# Tuning a minibinder against Embryonal stem cell-specific gene 1 protein

A tryptophan juts from a helix of Embryonal stem cell-specific gene 1 protein, its broad ring exposed on a surface it shares with methionines, arginines and a second tryptophan. This is the site that our helical, 90-residue minibinder faces.

Target sequence: MGTLPKRKDIPPWVKVPEDLKDPEVLQVQTRLLEAMFGPDGSRIPYIEQVSKAMLELKALESSDLTEVVVYGSYMYKLRTKWMLQSMAEWHRQRQERGMLKLEEAMGALELGSWKK

Starting binder: SKDEREAAREKKKLKAAIKENERLVKEIKSPKKALLAKLWVPGLKLAVKYVIEEAEDAKEAKEAYKRFGNQAKALKKDIIEAIKTSGNDQ

Predicted starting complex, target first:
């Protein structure tokens, strides 16, 4: 779980109180956060600027999930949610492939090298 | 290394697909259709930027191209259709 800077100011592209209402919410596996957002969330300011959104990340104490809350105007928060879901799924599949490769290597070690 | 060169080629293809979409969006005459494309192309570009940075070998780069390149191709079709039909949404 990364450490994020405390947000002090609402970004200038979040202009009206309506933009803070009814945020879009997605849940991502906490283990994906560094891959998606960089160490300590270093990519978040740039992602917010390009997406015209504001993001808050909230770790869920009872699970391995983090809630990503997306504020902004209607279409921008929907696009941002879709974009983040697509990135998360790609990183999830990439990490899953890494685990399958490890499982194959562990199997070969246990059974010898009869698989070629 | 050959793997590094192959990964770079796959990443370059994906970047080129995004650039083509950016170019084509400028040809849409309908304000409504142009707005939608101007919304989605930068979102896809951002996702691609960070996915390309994380792909470590040719296999990962190919899978990034497959996933996000297919999305870029689908968006390109929509943009081309918007160009052809720009008079409909005046």

All structures and binding effects described here are inferred by computation, not observed in experiments.

That ring belongs to target W90, and the binder approaches it with its second and third helices. Each round makes one or two swaps in the parent, meaning the best design so far.

## 1. What does W40R do in helix 2?

W40R is predicted to improve binding, and it joins the parent. The binder's tryptophan lies against target R79 and W82, while the arginine keeps only W82. The pose also shifts: binder L39 reaches target L78, and binder P42 and L46 meet target R79. In exchange, L46 leaves target V50, and binder E54 leaves target W90 and H91. The benefit may come from this resettling as much as from the arginine itself.

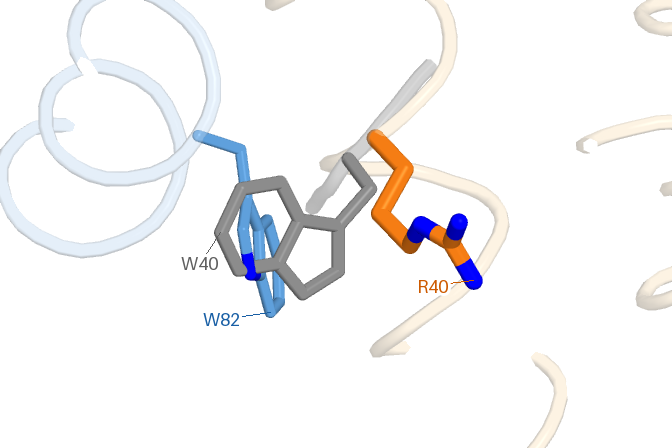
W40R beside target W82, with the old binder laid onto the new pose, the old side chain in gray, the new one in orange and the target in blue. Each close-up shows one of several predicted models, with close polar atoms joined by dashes; some don't hold up in repeat predictions, and the text doesn't count them.

## 2. How does L39M/F68Q fare?

The pair is predicted to be strongly deleterious. In the parent, binder L39 nestles against target M75 and L78, and binder F68 rests on target S86 and W90. The variant cannot be placed reliably, so its contacts are unknown. Trading an aromatic ring for a polar amide beside W90 is a plausible cost, but the more flexible methionine could contribute too.

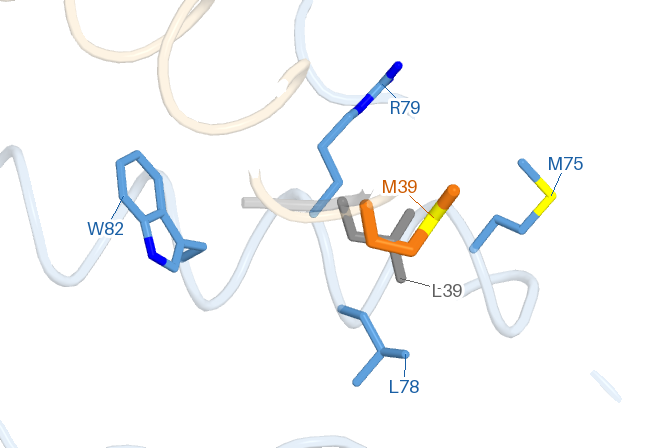
L39M with target M75, L78, R79 and W82.

## 3. What happens with L46A/F68N?

This variant underperforms badly in silico. Binder L46 normally touches target R79 and M83, which alanine would struggle to reach, and asparagine removes the ring that F68 offers to target S86 and W90. No dependable bound arrangement emerges. Both swaps take away nonpolar surface, and their effects cannot be separated.

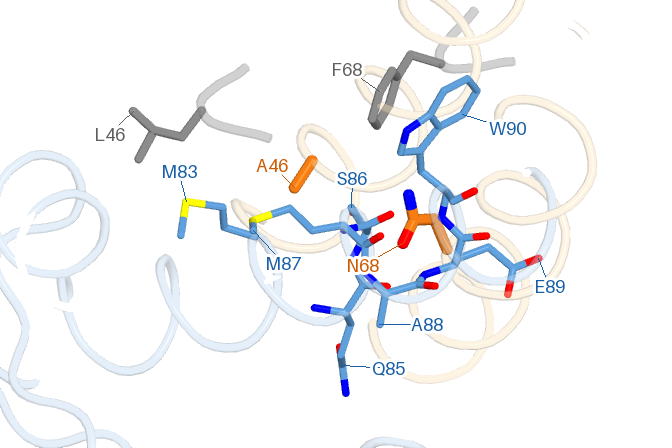
L46A/F68N laid onto the parent's pose, near target M83, S86, M87 and W90.

## 4. What comes of R67W/Q71K in helix 3?

R67W/Q71K is expected to hurt severely. Binder R67 leans on target W90 while sitting near the like charge of target R97, and binder Q71 hydrogen-bonds to target S86. The tryptophan may be too bulky, or the lysine a poor substitute in that hydrogen bond. With no trustworthy model of the complex, both ideas remain conjecture.

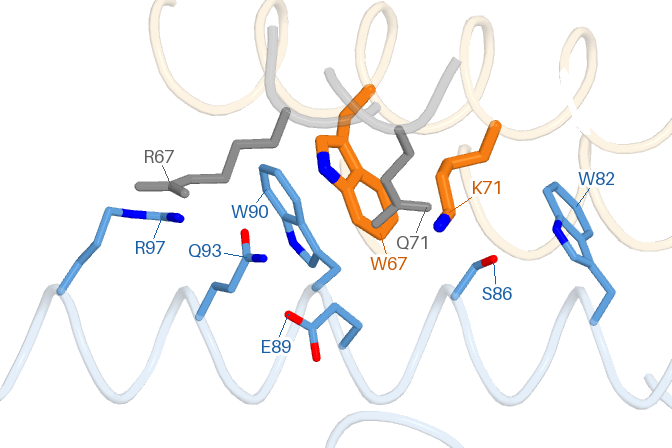
R67W/Q71K among target W82, S86, E89, W90, Q93 and R97.

## 5. How does V51Y change things?

V51Y is predicted to impair binding greatly, so valine stays. This small helix 2 side chain sits against target W90, and with tyrosine there the binder finds no convincing position. A likely reading is that the space beside the tryptophan cannot take a large ring with a polar tip.

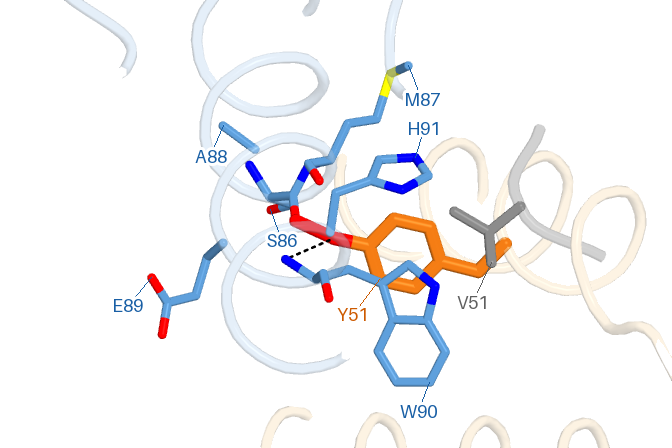
V51Y beside the target stretch from S86 to H91.

## 6. What is the effect of R67A?

R67A outperforms the parent by a wide margin in silico and is carried forward. Alanine still touches target W90, but the binder no longer holds a positive charge here next to target R97. Relief of that repulsion probably explains the gain, with a methyl group enough to maintain contact with the ring.

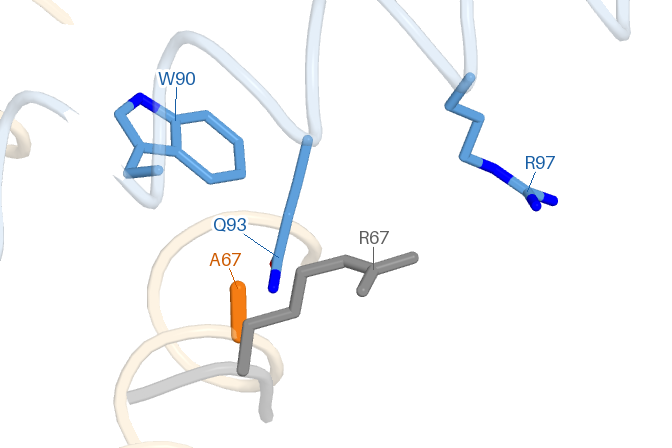
R67A with target W90, Q93 and R97.

## 7. How does the interface respond to A47L?

The swap is predicted to be highly deleterious and is dropped. Binder A47 fits against target M83 and S86, whereas leucine contacts W82, S86 and M87. Elsewhere, binder Y50 gains hydrogen bonds to target H91 and the backbone of target A35, and binder E56 forms a salt bridge with target R94.

However, Y50 loses target Y46 and I47, and binder A67 loses target W90. The larger side chain seems to disturb nearby packing in a way that the new polar contacts cannot repay.

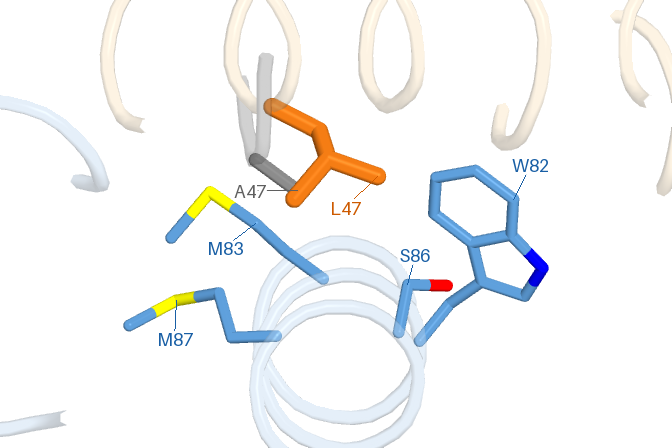
A47L among target W82, M83, S86 and M87.

## 8. Where does Y50L/A64I lead?

Y50L/A64I is expected to help, and both swaps enter the parent. Binder Y50 lies among target R43, Y46, I47, M83 and M87, hydrogen-bonding to R43 and the backbone of target M36. Leucine gives up the M36 bond but keeps the packing, adds target V50 and has a backbone hydrogen bond with R43. Binder K49 also gains target V50, and binder E53 forms a salt bridge with R43.

On helix 3, isoleucine meets target W90 as alanine does, with more nonpolar surface to offer. Either swap, or both together, could account for the improvement.

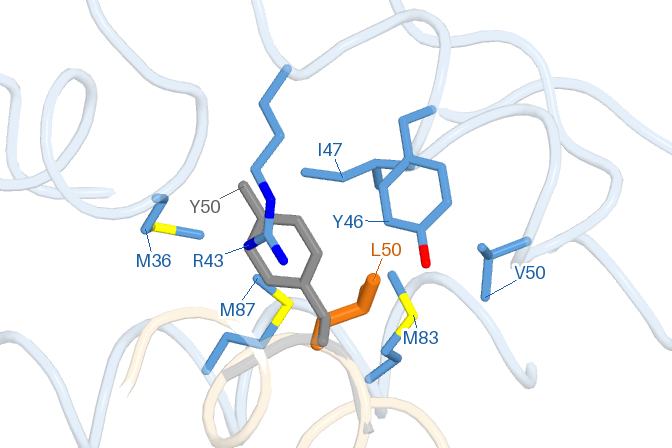
Y50L with target M36, R43, Y46, I47, V50, M83 and M87.

## 9. What does V48I do?

V48I is predicted to be neutral, leaving the parent unchanged. Although position 48 lies on helix 2 between interface residues, neither valine nor isoleucine makes lasting contact with the target. The extra carbon apparently has nothing to engage.

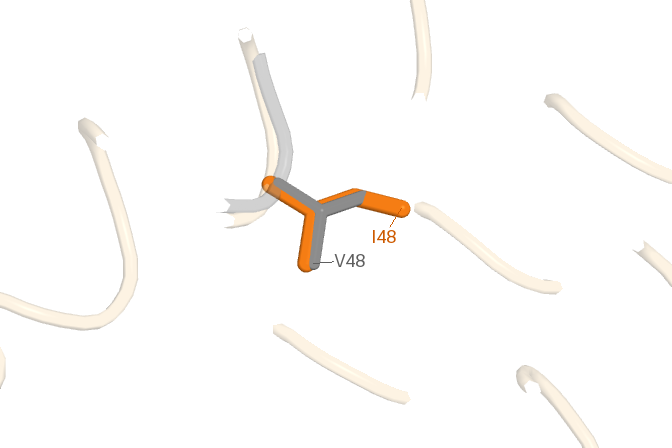
V48I, with no target residue close enough to be drawn.

## 10. How does P42E compare with the parent?

The two perform about equally in silico, and proline stays. Both proline and glutamate touch target R79 from helix 2. An acid beside an arginine might suggest a salt bridge, but none appears in the model, which may be why the charge brings no advantage.

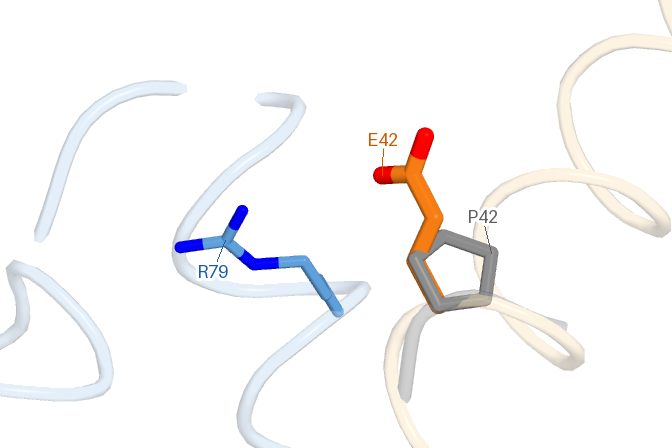
P42E next to target R79.

## 11. What follows from L35V?

L35V is expected to make little difference and is not kept. Binder L35 rests against target M75, while the shorter valine only grazes target Y74 and M75. This contact at the rim of the interface seems to contribute little.

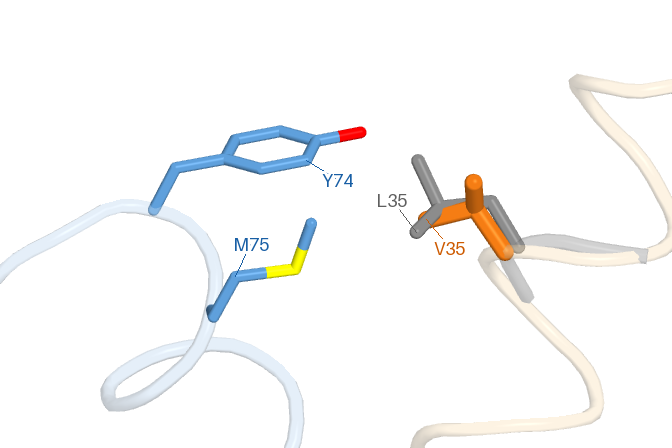
L35V near target Y74 and M75.

## 12. How does L46D fare?

L46D is predicted to impair binding sharply. The parent's leucine lies against target R79 and M83, and the aspartate variant has no reliable docked position. Arginine can attract an acid, but its side chain also has a hydrocarbon stem, and together with methionine it probably forms a greasy patch. A short, charged residue would be costly to bury there.

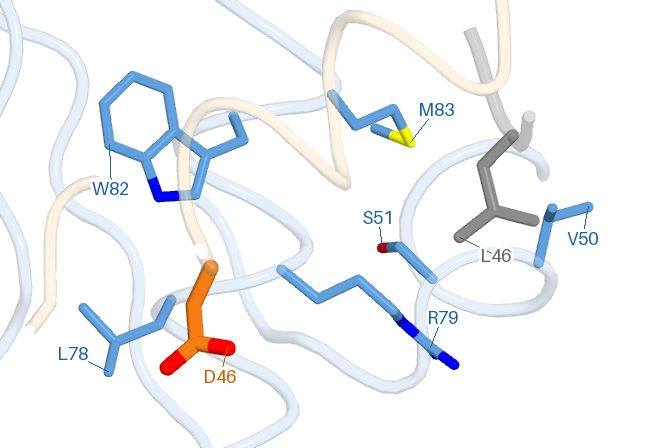
L46D laid onto the parent's pose, with target V50, S51, L78, R79, W82 and M83.

## 13. What changes with I64V?

Predicted binding stays about the same, and the parent retains isoleucine. Valine is a carbon smaller but still reaches target W90. Either branched, nonpolar side chain appears to cover the ring adequately.

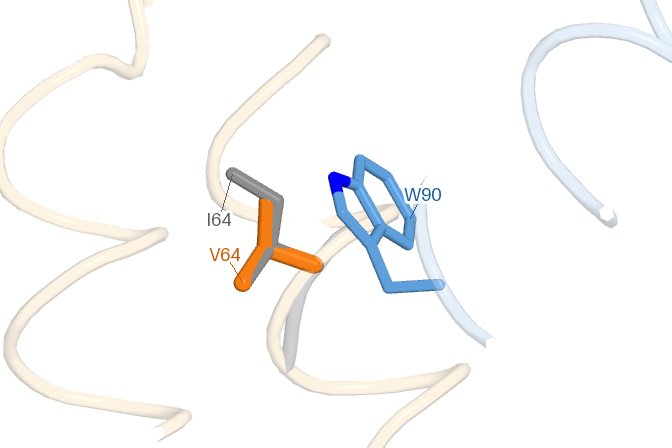
I64V against target W90.

## 14. What is the result of D3Y/I64A?

The pair underperforms heavily in silico, with no credible placement on the target. Binder D3, on helix 1, has no persistent target contact, whereas I64 touches target W90, so suspicion falls on the alanine. Yet earlier parents dock with alanine at 64, alongside tyrosine at 50. Its effect may depend on that context, and D3Y cannot be ruled out.

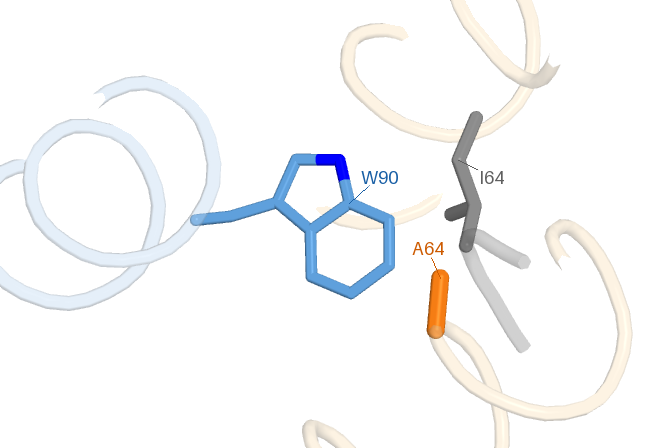
I64A beside target W90.

## 15. What does E27K do in helix 1?

This charge reversal is predicted to be neutral and is left behind. Neither glutamate nor lysine engages the target consistently, so the position is probably too remote for its charge to matter.

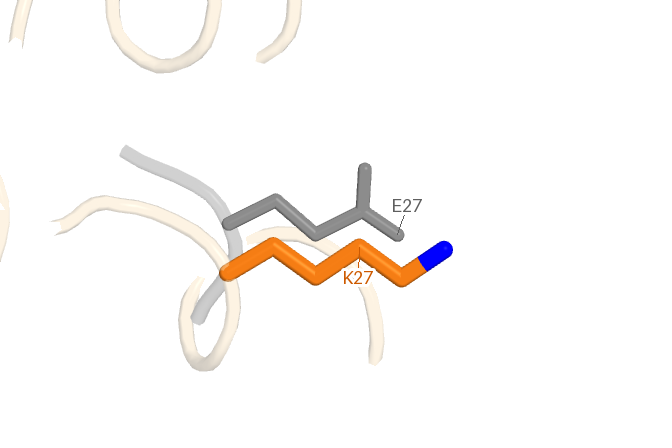
E27K, with no target residue near enough to show.

## 16. How does V48T/D78E play out?

V48T/D78E is expected neither to help nor to hurt, and the parent stands. These positions, on helices 2 and 3, form no stable contact with the target before or after. Binder K49 does lose touch with target V50, which suggests that this contact is dispensable.

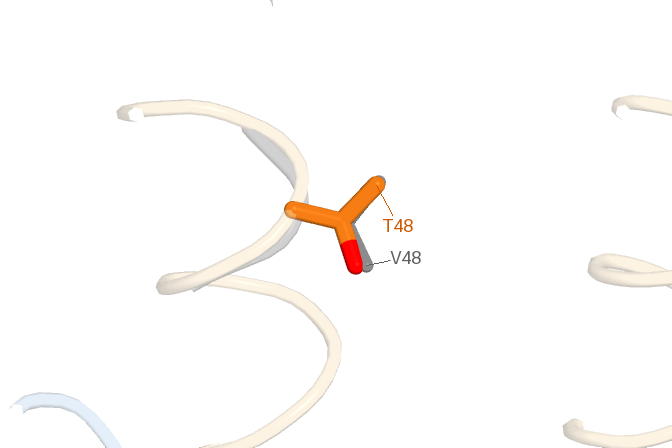
V48T, with no target residue within drawing range.

## 17. What happens with A16K/P42E?

The variant roughly matches the parent in silico and is not adopted. Position 16 on helix 1 has no sustained target contact as alanine or lysine. Glutamate at 42 again takes over proline's contact with target R79, consistent with round 10.

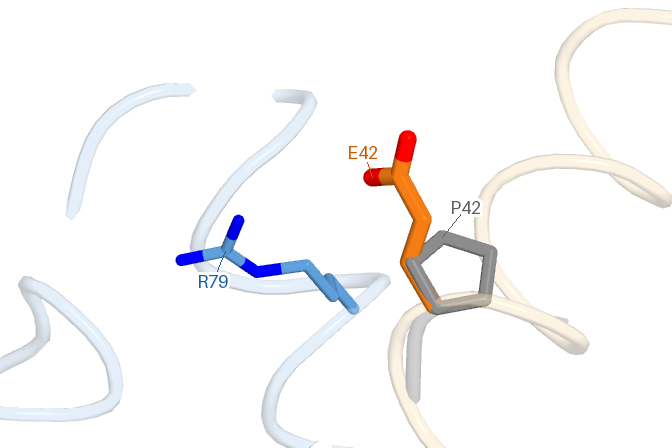
P42E alongside target R79.

## What does this target want from a binder?

The best design overall is the parent from round 8, carrying W40R/Y50L/A64I/R67A. It far outperforms the starting binder in silico, and its interface is predicted with confidence.

Final binder: SKDEREAAREKKKLKAAIKENERLVKEIKSPKKALLAKLRVPGLKLAVKLVIEEAEDAKEAKEIYKAFGNQAKALKKDIIEAIKTSGNDQ

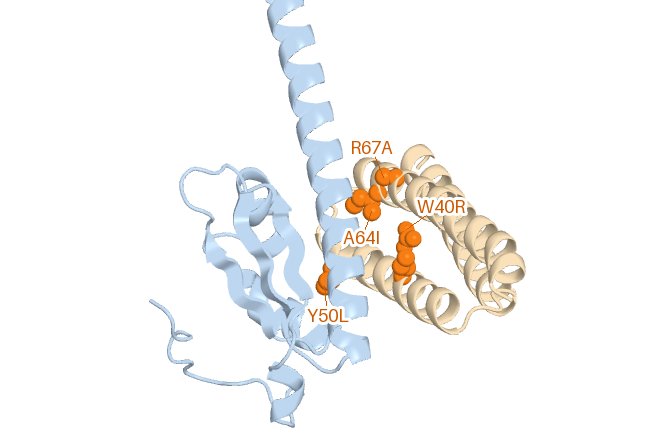
The final complex, with the target in pale blue, the binder in pale orange and the side chains that differ from the start as orange spheres.

The predictions favor a close, largely nonpolar fit around target W90. The binder supplies it with valine at 51, isoleucine or valine at 64, alanine at 67 and phenylalanine at 68, although the case for F68 rests on its contacts and on paired swaps.

Along helix 2, they favor leucine at 46 against target R79 and M83, a small alanine at 47 against target M83 and S86, and arginine over tryptophan at 40 beside target W82. Leucine at 50, introduced together with I64, suits the hydrophobic patch around target Y46, I47 and M87.

Polar contacts border this core in the final model. Binder E53 and E54 pair with target R43, binder E60 pairs with target R94, and binder Q71 hydrogen-bonds to target S86, though no round isolates their value. Binder positions 16, 27, 35, 42, 48 and 78 tolerate the swaps tried.

The predictions disfavor added bulk at binder positions 47 and 51, an acid at 46, and a positive charge at 67 near target R97. Designs do best in silico when their nonpolar side chains cover the target's tryptophans and methionines without crowding them.